# Editing a minibinder against RaiA

The target is RaiA, a bacterial ribosome-associated translation inhibitor.

Target sequence: MRTQITAVHFNATDTLKDFAETEVQRLLKFADDILHCEIEFTFNKQDKKTNIHISVDGTVLNASAISDDFRKSTVLAVDKLEVQVKKYKEKTHAKH

Starting binder, 81 residues: SRYLKLRKVLKLVLNMLEDFAFGDPRDEIIEIIKKALKEGSEKEMEKALKKAAKELKEIAKKEPKENKEYIESIIDIIEDA

Predicted complex (target, then binder):
């Protein structure tokens, strides 16, 4: 899985980037065919948004979350994606 | 209370500083904020935030345009407190 991270209007630390990369690795437990993961950090004052897009079998799944902490927003966004991945895999496994 | 509000602002500023990669003055500002959170009275917390805002303003003058917005957001948070 190739992960790209963009921080809009700031330079994110390696620590923040590493946290986000580690967090999205959780999704591989449920879908081994994820090729690309795009993570975007944006902000408006204290509102810190993490936006995540993943490509699974030609379909794009996405989620975002806002909080006062990019790490919390990242965990919440991945939690939302995990639900979507599980639903997608249930449909795929039921056919195969 | 003002004490609790200042602590919330200090934690937010610290979190934003820790996520942003910029030069050596960053570590000094982070240390000032951490000390105020650990040991600070209301007056000491206000002083730490004022010092941080002053130093961040100087850093913003030297930073590329893409980084200025993040630093100015931190300054705005401090000055709104």
């Amino acid at each position: 899985m190739r992960t790209q991270i963009t921080a809009v209007h700031f330079n994110a630390t390696d620590t923040l980037k590493d946290f986000a990369e580690t967090e999205v690795q959780r999704l591989l437990k449920f879908a081994d065919d994820i090729l690309h993961c795009e993570i975007e950090f944006t902000f408006n004052k204290q509102d810190k948004k993490t936006n995540i897009h993943i490509s699974v079998d030609g379909t794009v799944l996405n989620a975002s979350a806002i909080s006062d902490d990019f790490r919390k927003s990242t965990v919440l966004a991945v939690d939302k994606l995990e639900v979507q991945v599980k639903k997608y895999k249930e449909k795929t496994h039921a056919k195969h | 209370s003002r004490y609790l509000k200042l602590r919330k602002v200090l934690k937010l500023v610290l979190n934003m500083l820790e996520d942003f990669a910029f030069g050596d003055p960053r570590d000094e500002i982070i240390e000032i904020i951490k000390k105020a959170l650990k040991e600070g009275s209301e007056k000491e917390m206000e002083k730490a935030l004022k010092k941080a805002a002053k130093e961040l303003k100087e850093i913003a003058k030297k930073e590329p345009k893409e980084n200025k917005e993040y630093i100015e957001s931190i300054i705005d948070i401090i000055e709104d407190a």

The site on RaiA spans loop residues H9 to T13, K45, Q46, D68 and D69, strand residues F43 and K48, and helix residues L16, F70 and R71. All structures and outcomes here are computed predictions, not measurements. Each round edits the current lead, the best binder so far.

## Round 1

How does L12->Y, in the binder's first helix, fare?

It comes out about level in the prediction, so the starting design stays. Neither version has a reliable placement on RaiA, leaving no contacts to interpret.

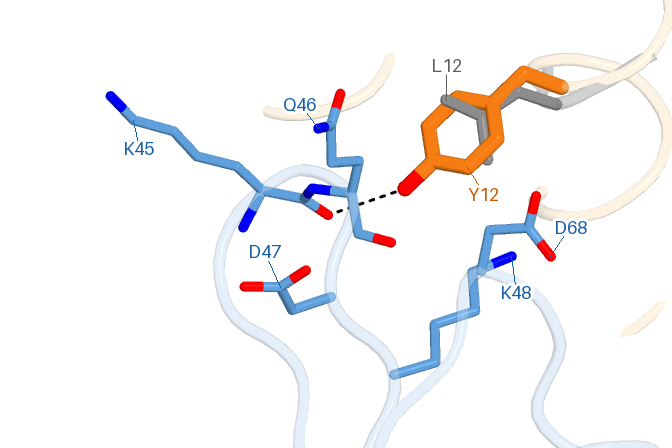
L12->Y near target K45, Q46 and K48, with the old side chain gray, the new one orange and target residues blue. Only one of the repeated predictions is pictured each time, with dashes for its possible hydrogen bonds; only those that persist from model to model count as bonds in the text.

## Round 2

What about L12->N, with A21->L in a loop and R26->T in helix 2?

The trio comes out behind and is dropped. With both placements uncertain, contacts cannot explain why.

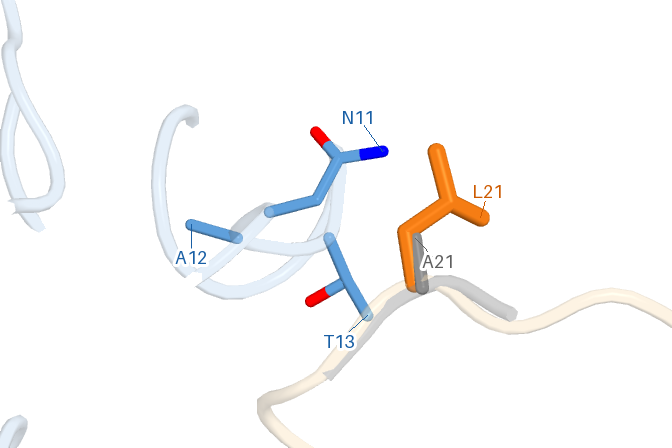
A21->L beside target N11, A12 and T13.

## Round 3

What happens when L12->A joins Y70->S in helix 4?

The pair comes out ahead and becomes the current lead. The binder now adopts a defined position, its A12 grazing target Q46 and its S70 resting against target F43. Smaller side chains may let the helices approach RaiA, though neither edit can take the credit alone.

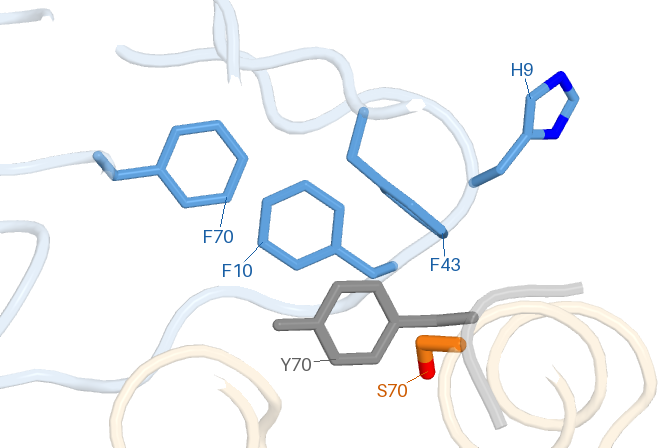
Y70->S near target H9, F10, F43 and F70.

## Round 4

Does E66->N, in helix 4, change the standing?

The prediction is about even, and the edit is set aside. Binder E66 hydrogen-bonds to target N11, whereas the shorter, neutral asparagine lies against target H9 and F10 and bonds to the F10 backbone. This looks like a fair exchange.

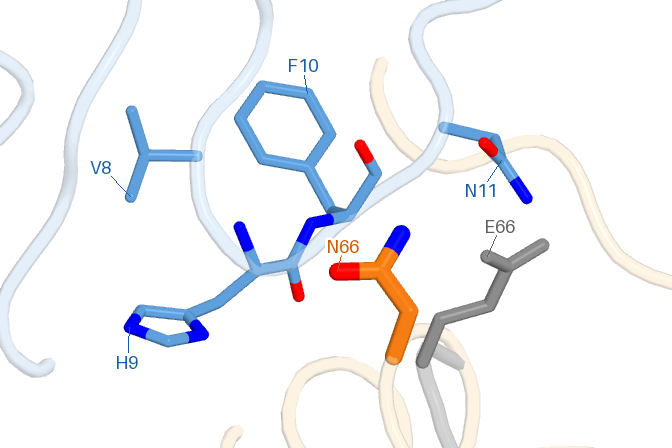
E66->N beside target H9, F10 and N11.

## Round 5

Where do A12->V, A21->E and E69->L leave the design?

It falls far behind, losing its defined position. In the current lead, A12 grazes target Q46, A21 shares a backbone hydrogen bond with target N11 and touches T13, and E69 in helix 4 meets target H9. Added bulk at 12 or 21 might crowd the interface, but the effects cannot be separated.

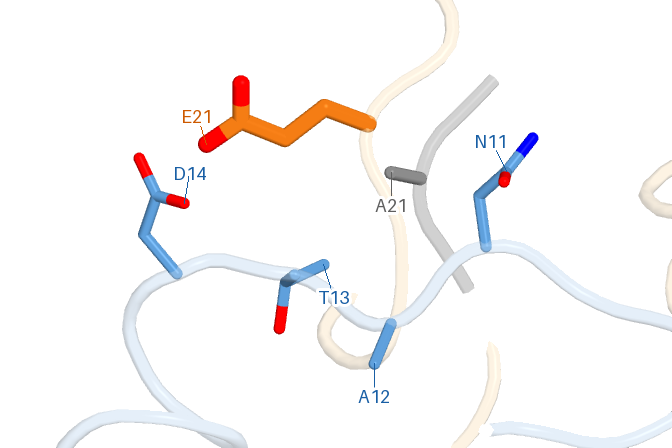
A21->E, laid onto the earlier design's pose, near target N11, A12 and T13.

## Round 6

How do L6->N, A21->D and E66->N fare together?

They come out ahead, and all three are carried forward. Binder position 6, in helix 1, has no lasting contact before or after. D21 keeps alanine's contacts with target N11 and T13, while N66 trades the bond to target N11 for packing against H9.

Elsewhere, binder N15 gains hydrogen bonds to target K48 and D68, and binder M16 reaches target F43, although binder E18, N67 and E69 each lose a contact. Since E66->N alone changes little, the gain probably involves the other edits or the combination.

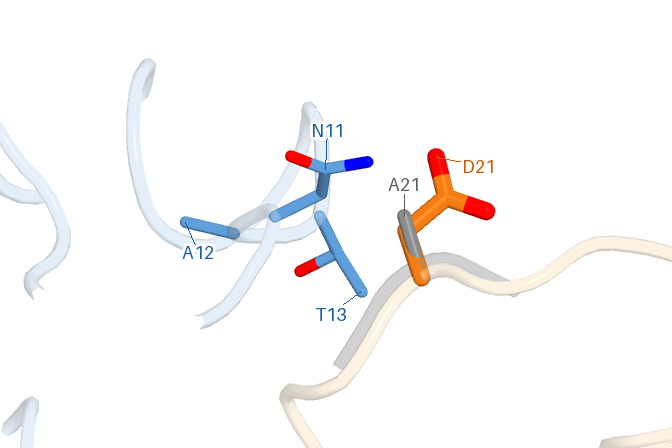
A21->D beside target N11, A12 and T13.

## Round 7

What follows from K11->E, D19->L and E69->G?

The variant lands far behind, with no reliable placement. Binder K11 and E69 have no steady partners in the current lead, but D19, in helix 1, has many. It forms salt bridges with target K48 and R71, sits against L16 and F70, and bonds backbone to backbone with T13. Leucine cannot pair with those positive charges, making it the likeliest of three suspects.

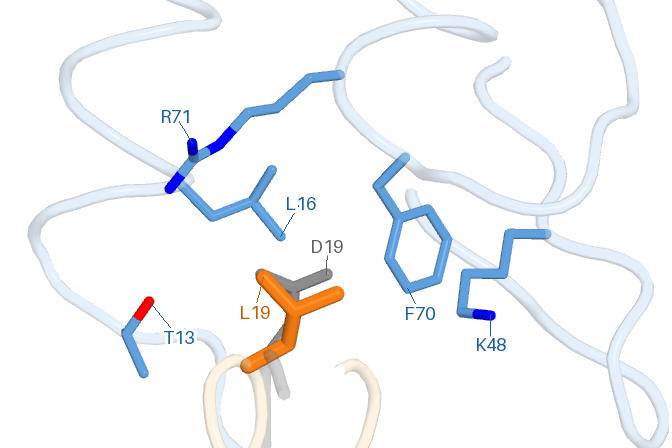
D19->L among target T13, L16, K48, F70 and R71.

## Round 8

And if D19->L is paired with N66->D?

This also comes out far behind and cannot be placed reliably. The charge facing target K48 and R71 is removed, and a new one appears where binder N66 touches target H9. Two large setbacks sharing D19->L point toward the aspartate, without isolating it.

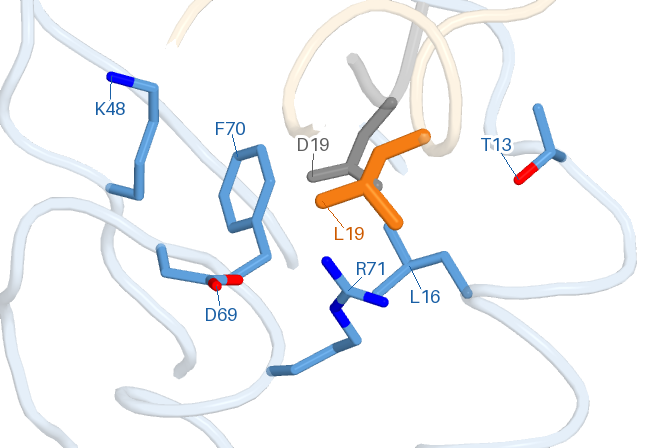
D19->L near target K48, D69, F70 and R71.

## Round 9

What does S70->I do by itself?

It puts the design far behind in the prediction. Binder S70 touches target F43 and hydrogen-bonds to the H9 backbone; with isoleucine, the binder's placement becomes uncertain. Isoleucine lacks a hydroxyl and branches close to the backbone, and either feature could suit this spot poorly.

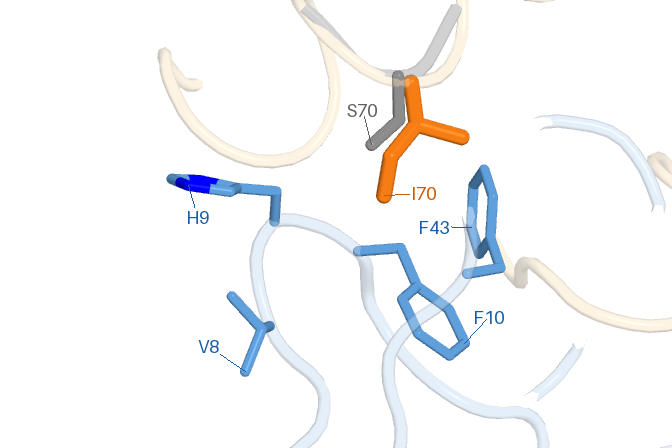
S70->I, laid onto the earlier design's pose, near target H9, F10 and F43.

## Round 10

How does the combination of A12->T, D19->W and N66->L compare?

It comes out behind. Binder T12 loses alanine's contact with target Q46, while L66 spreads across target H9, F10 and N11. W19 retains the backbone bond to target T13 and the packing against L16 and F70, but forms no salt bridges. Binder N15 also loses its bonds to target K48 and D68. The added contacts apparently fail to replace these polar ones.

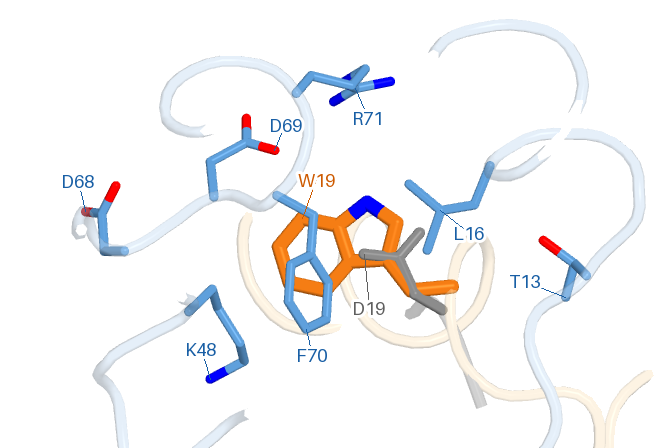
D19->W among target T13, L16, K48, D69 and F70.

## Round 11

What is the effect of D19->T with D21->N?

The pair finishes far behind, without a dependable position. Both replacements are polar but neutral. Binder D19 pairs with target K48 and R71, whereas D21 meets target N11 and T13 without a salt bridge. Polarity alone may be insufficient at 19, though either edit could contribute.

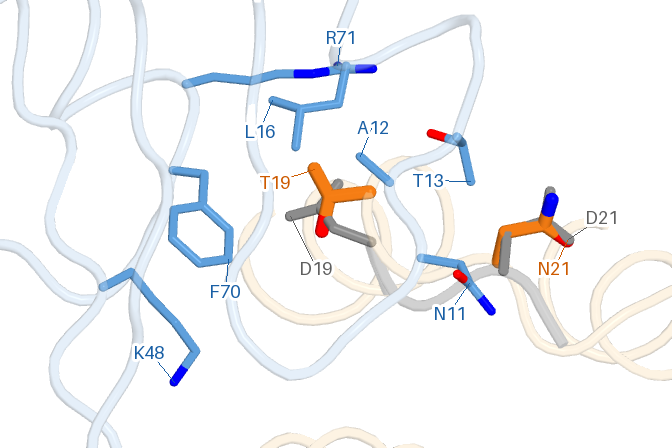
D19->T and D21->N near target N11, T13, K48 and R71.

## Round 12

How do N15->Q in helix 1 and I77->Y in helix 4 turn out?

The prediction puts them behind. Binder N15 hydrogen-bonds to target K48 and the D68 backbone, while the longer glutamine only brushes D69 and R71. Binder position 77 shifts from target K45 to Q46, and binder D19 loses its bridge to target K48. Either larger side chain may disturb this polar network.

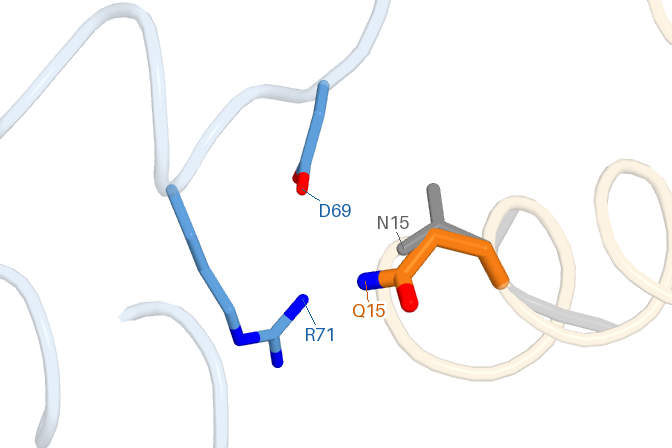
N15->Q near target D69 and R71, with the old binder laid onto the new pose.

## Round 13

What comes of K11->Q with D21->P?

The design drops far behind, and its placement is unresolved. Binder K11 has no steady contact, but D21 pairs its backbone with that of target N11. Proline lacks an amide hydrogen and restricts loop shape, so it plausibly disrupts that pairing.

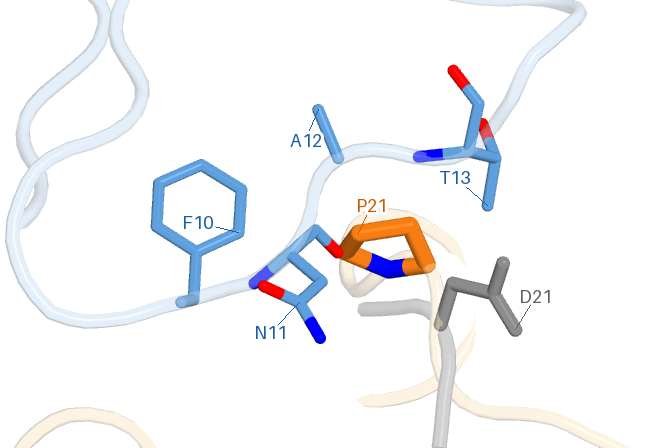
D21->P, laid onto the earlier design's pose, near target F10, N11 and T13.

## Round 14

Where does A12->R with D21->V stand?

It comes out far behind, with no clear position on RaiA. A long, charged side chain replaces the alanine against target Q46, and a branched, nonpolar one replaces the aspartate against target N11 and T13. Crowding at either spot is possible.

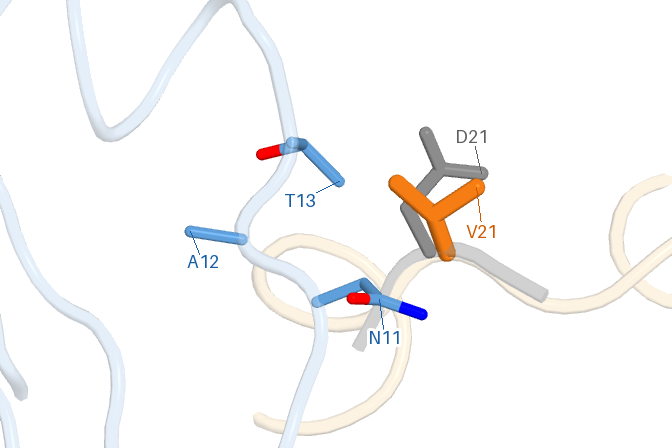
D21->V beside target N11, A12 and T13.

## Round 15

How does the loop edit F20->L fare alone?

It comes out ahead, giving a new current lead. Like phenylalanine, leucine nestles against target F10 and F43. Binder N66 gains hydrogen bonds to the backbone of target H9 and F10, while binder M16 and N67 each lose a contact. The smaller hydrophobic side chain may let helix 4 settle better against the target loop.

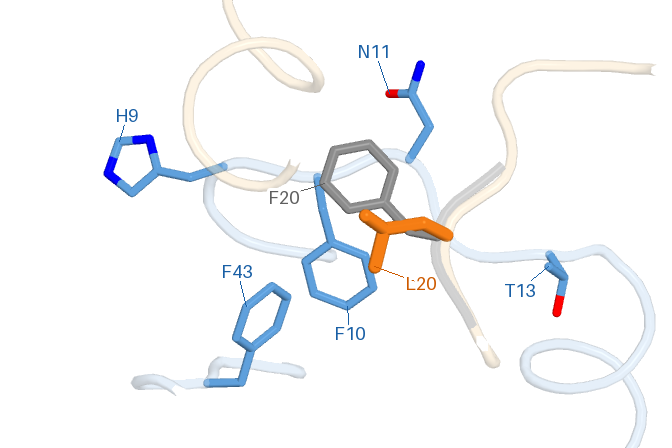
F20->L near target H9, F10 and F43.

## Round 16

What do E18->L and S70->Y do together?

They leave the design behind the current lead. Binder E18, in helix 1, forms salt bridges with target K48 and R71 despite the nearby negative D69; leucine merely brushes target T13. Binder Y70 touches target F10 as well as F43, but binder N15 loses hydrogen bonds to target K48 and D68. The polar losses may outweigh the added packing.

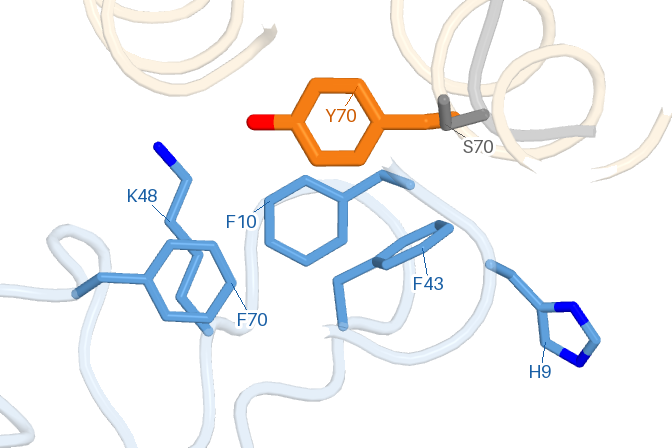
S70->Y near target H9, F10 and F43.

## Round 17

What about E69->L on its own?

It comes out behind. Both side chains lie against target H9, but only glutamate hydrogen-bonds to it, which probably explains the difference.

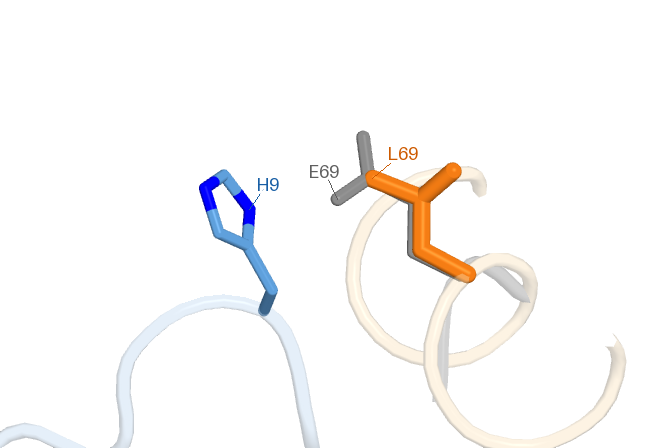
E69->L beside target H9.

## Round 18

How does S70->Y fare alongside the loop edit F22->M?

This pair comes out ahead and is kept. Binder position 22 has no steady contact in either form, while Y70 again spans target F10 and F43. Binder S73 gains contact with target F43, and binder N15 bonds to target D69 instead of D68. Against this, binder E18 loses its bridge to target K48, and binder D19 nears the like-charged target D69.

Comparison with round 16 suggests that tyrosine's value depends on its companions: E18->L may hurt, F22->M may help indirectly, or both.

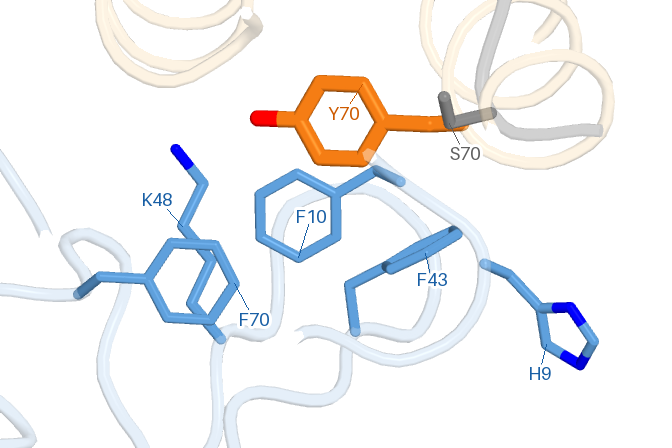
S70->Y among target H9, F10, F43 and K48.

## What RaiA wants from a binder

The round 18 design is the best overall, far ahead of the start and with a confidently predicted interface. It carries L6->N, L12->A, F20->L, A21->D, F22->M and E66->N, with position 70 back at its original tyrosine.

Final sequence: SRYLKNRKVLKAVLNMLEDLDMGDPRDEIIEIIKKALKEGSEKEMEKALKKAAKELKEIAKKEPKNNKEYIESIIDIIEDA

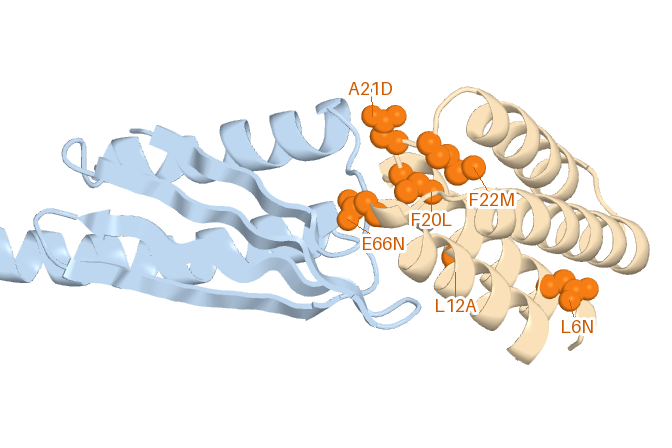
The final complex, with RaiA pale blue, the binder pale orange and side chains that differ from the start as orange spheres.

In binder helix 1, the predictions favor a small alanine at 12, asparagine at 15 to hydrogen-bond with target K48, and acidic residues at 18 and 19, with D19 bridging to target R71. In the loop, they favor leucine at 20 against target F10, and aspartate at 21, whose backbone pairs with target N11.

In helix 4, they favor polar N66, N67 and E69 along target H9 to N11, and serine or tyrosine at 70, depending on context, against target F43. Binder M16, S73, I77 and D80 complete the interface around target K45.

The predictions disfavor isoleucine at 70 and leucine at 69, each tested alone. They also argue against removing the charge at 18 or 19, lengthening 15, enlarging A12, or placing proline or valine at 21, although that evidence comes from combined edits.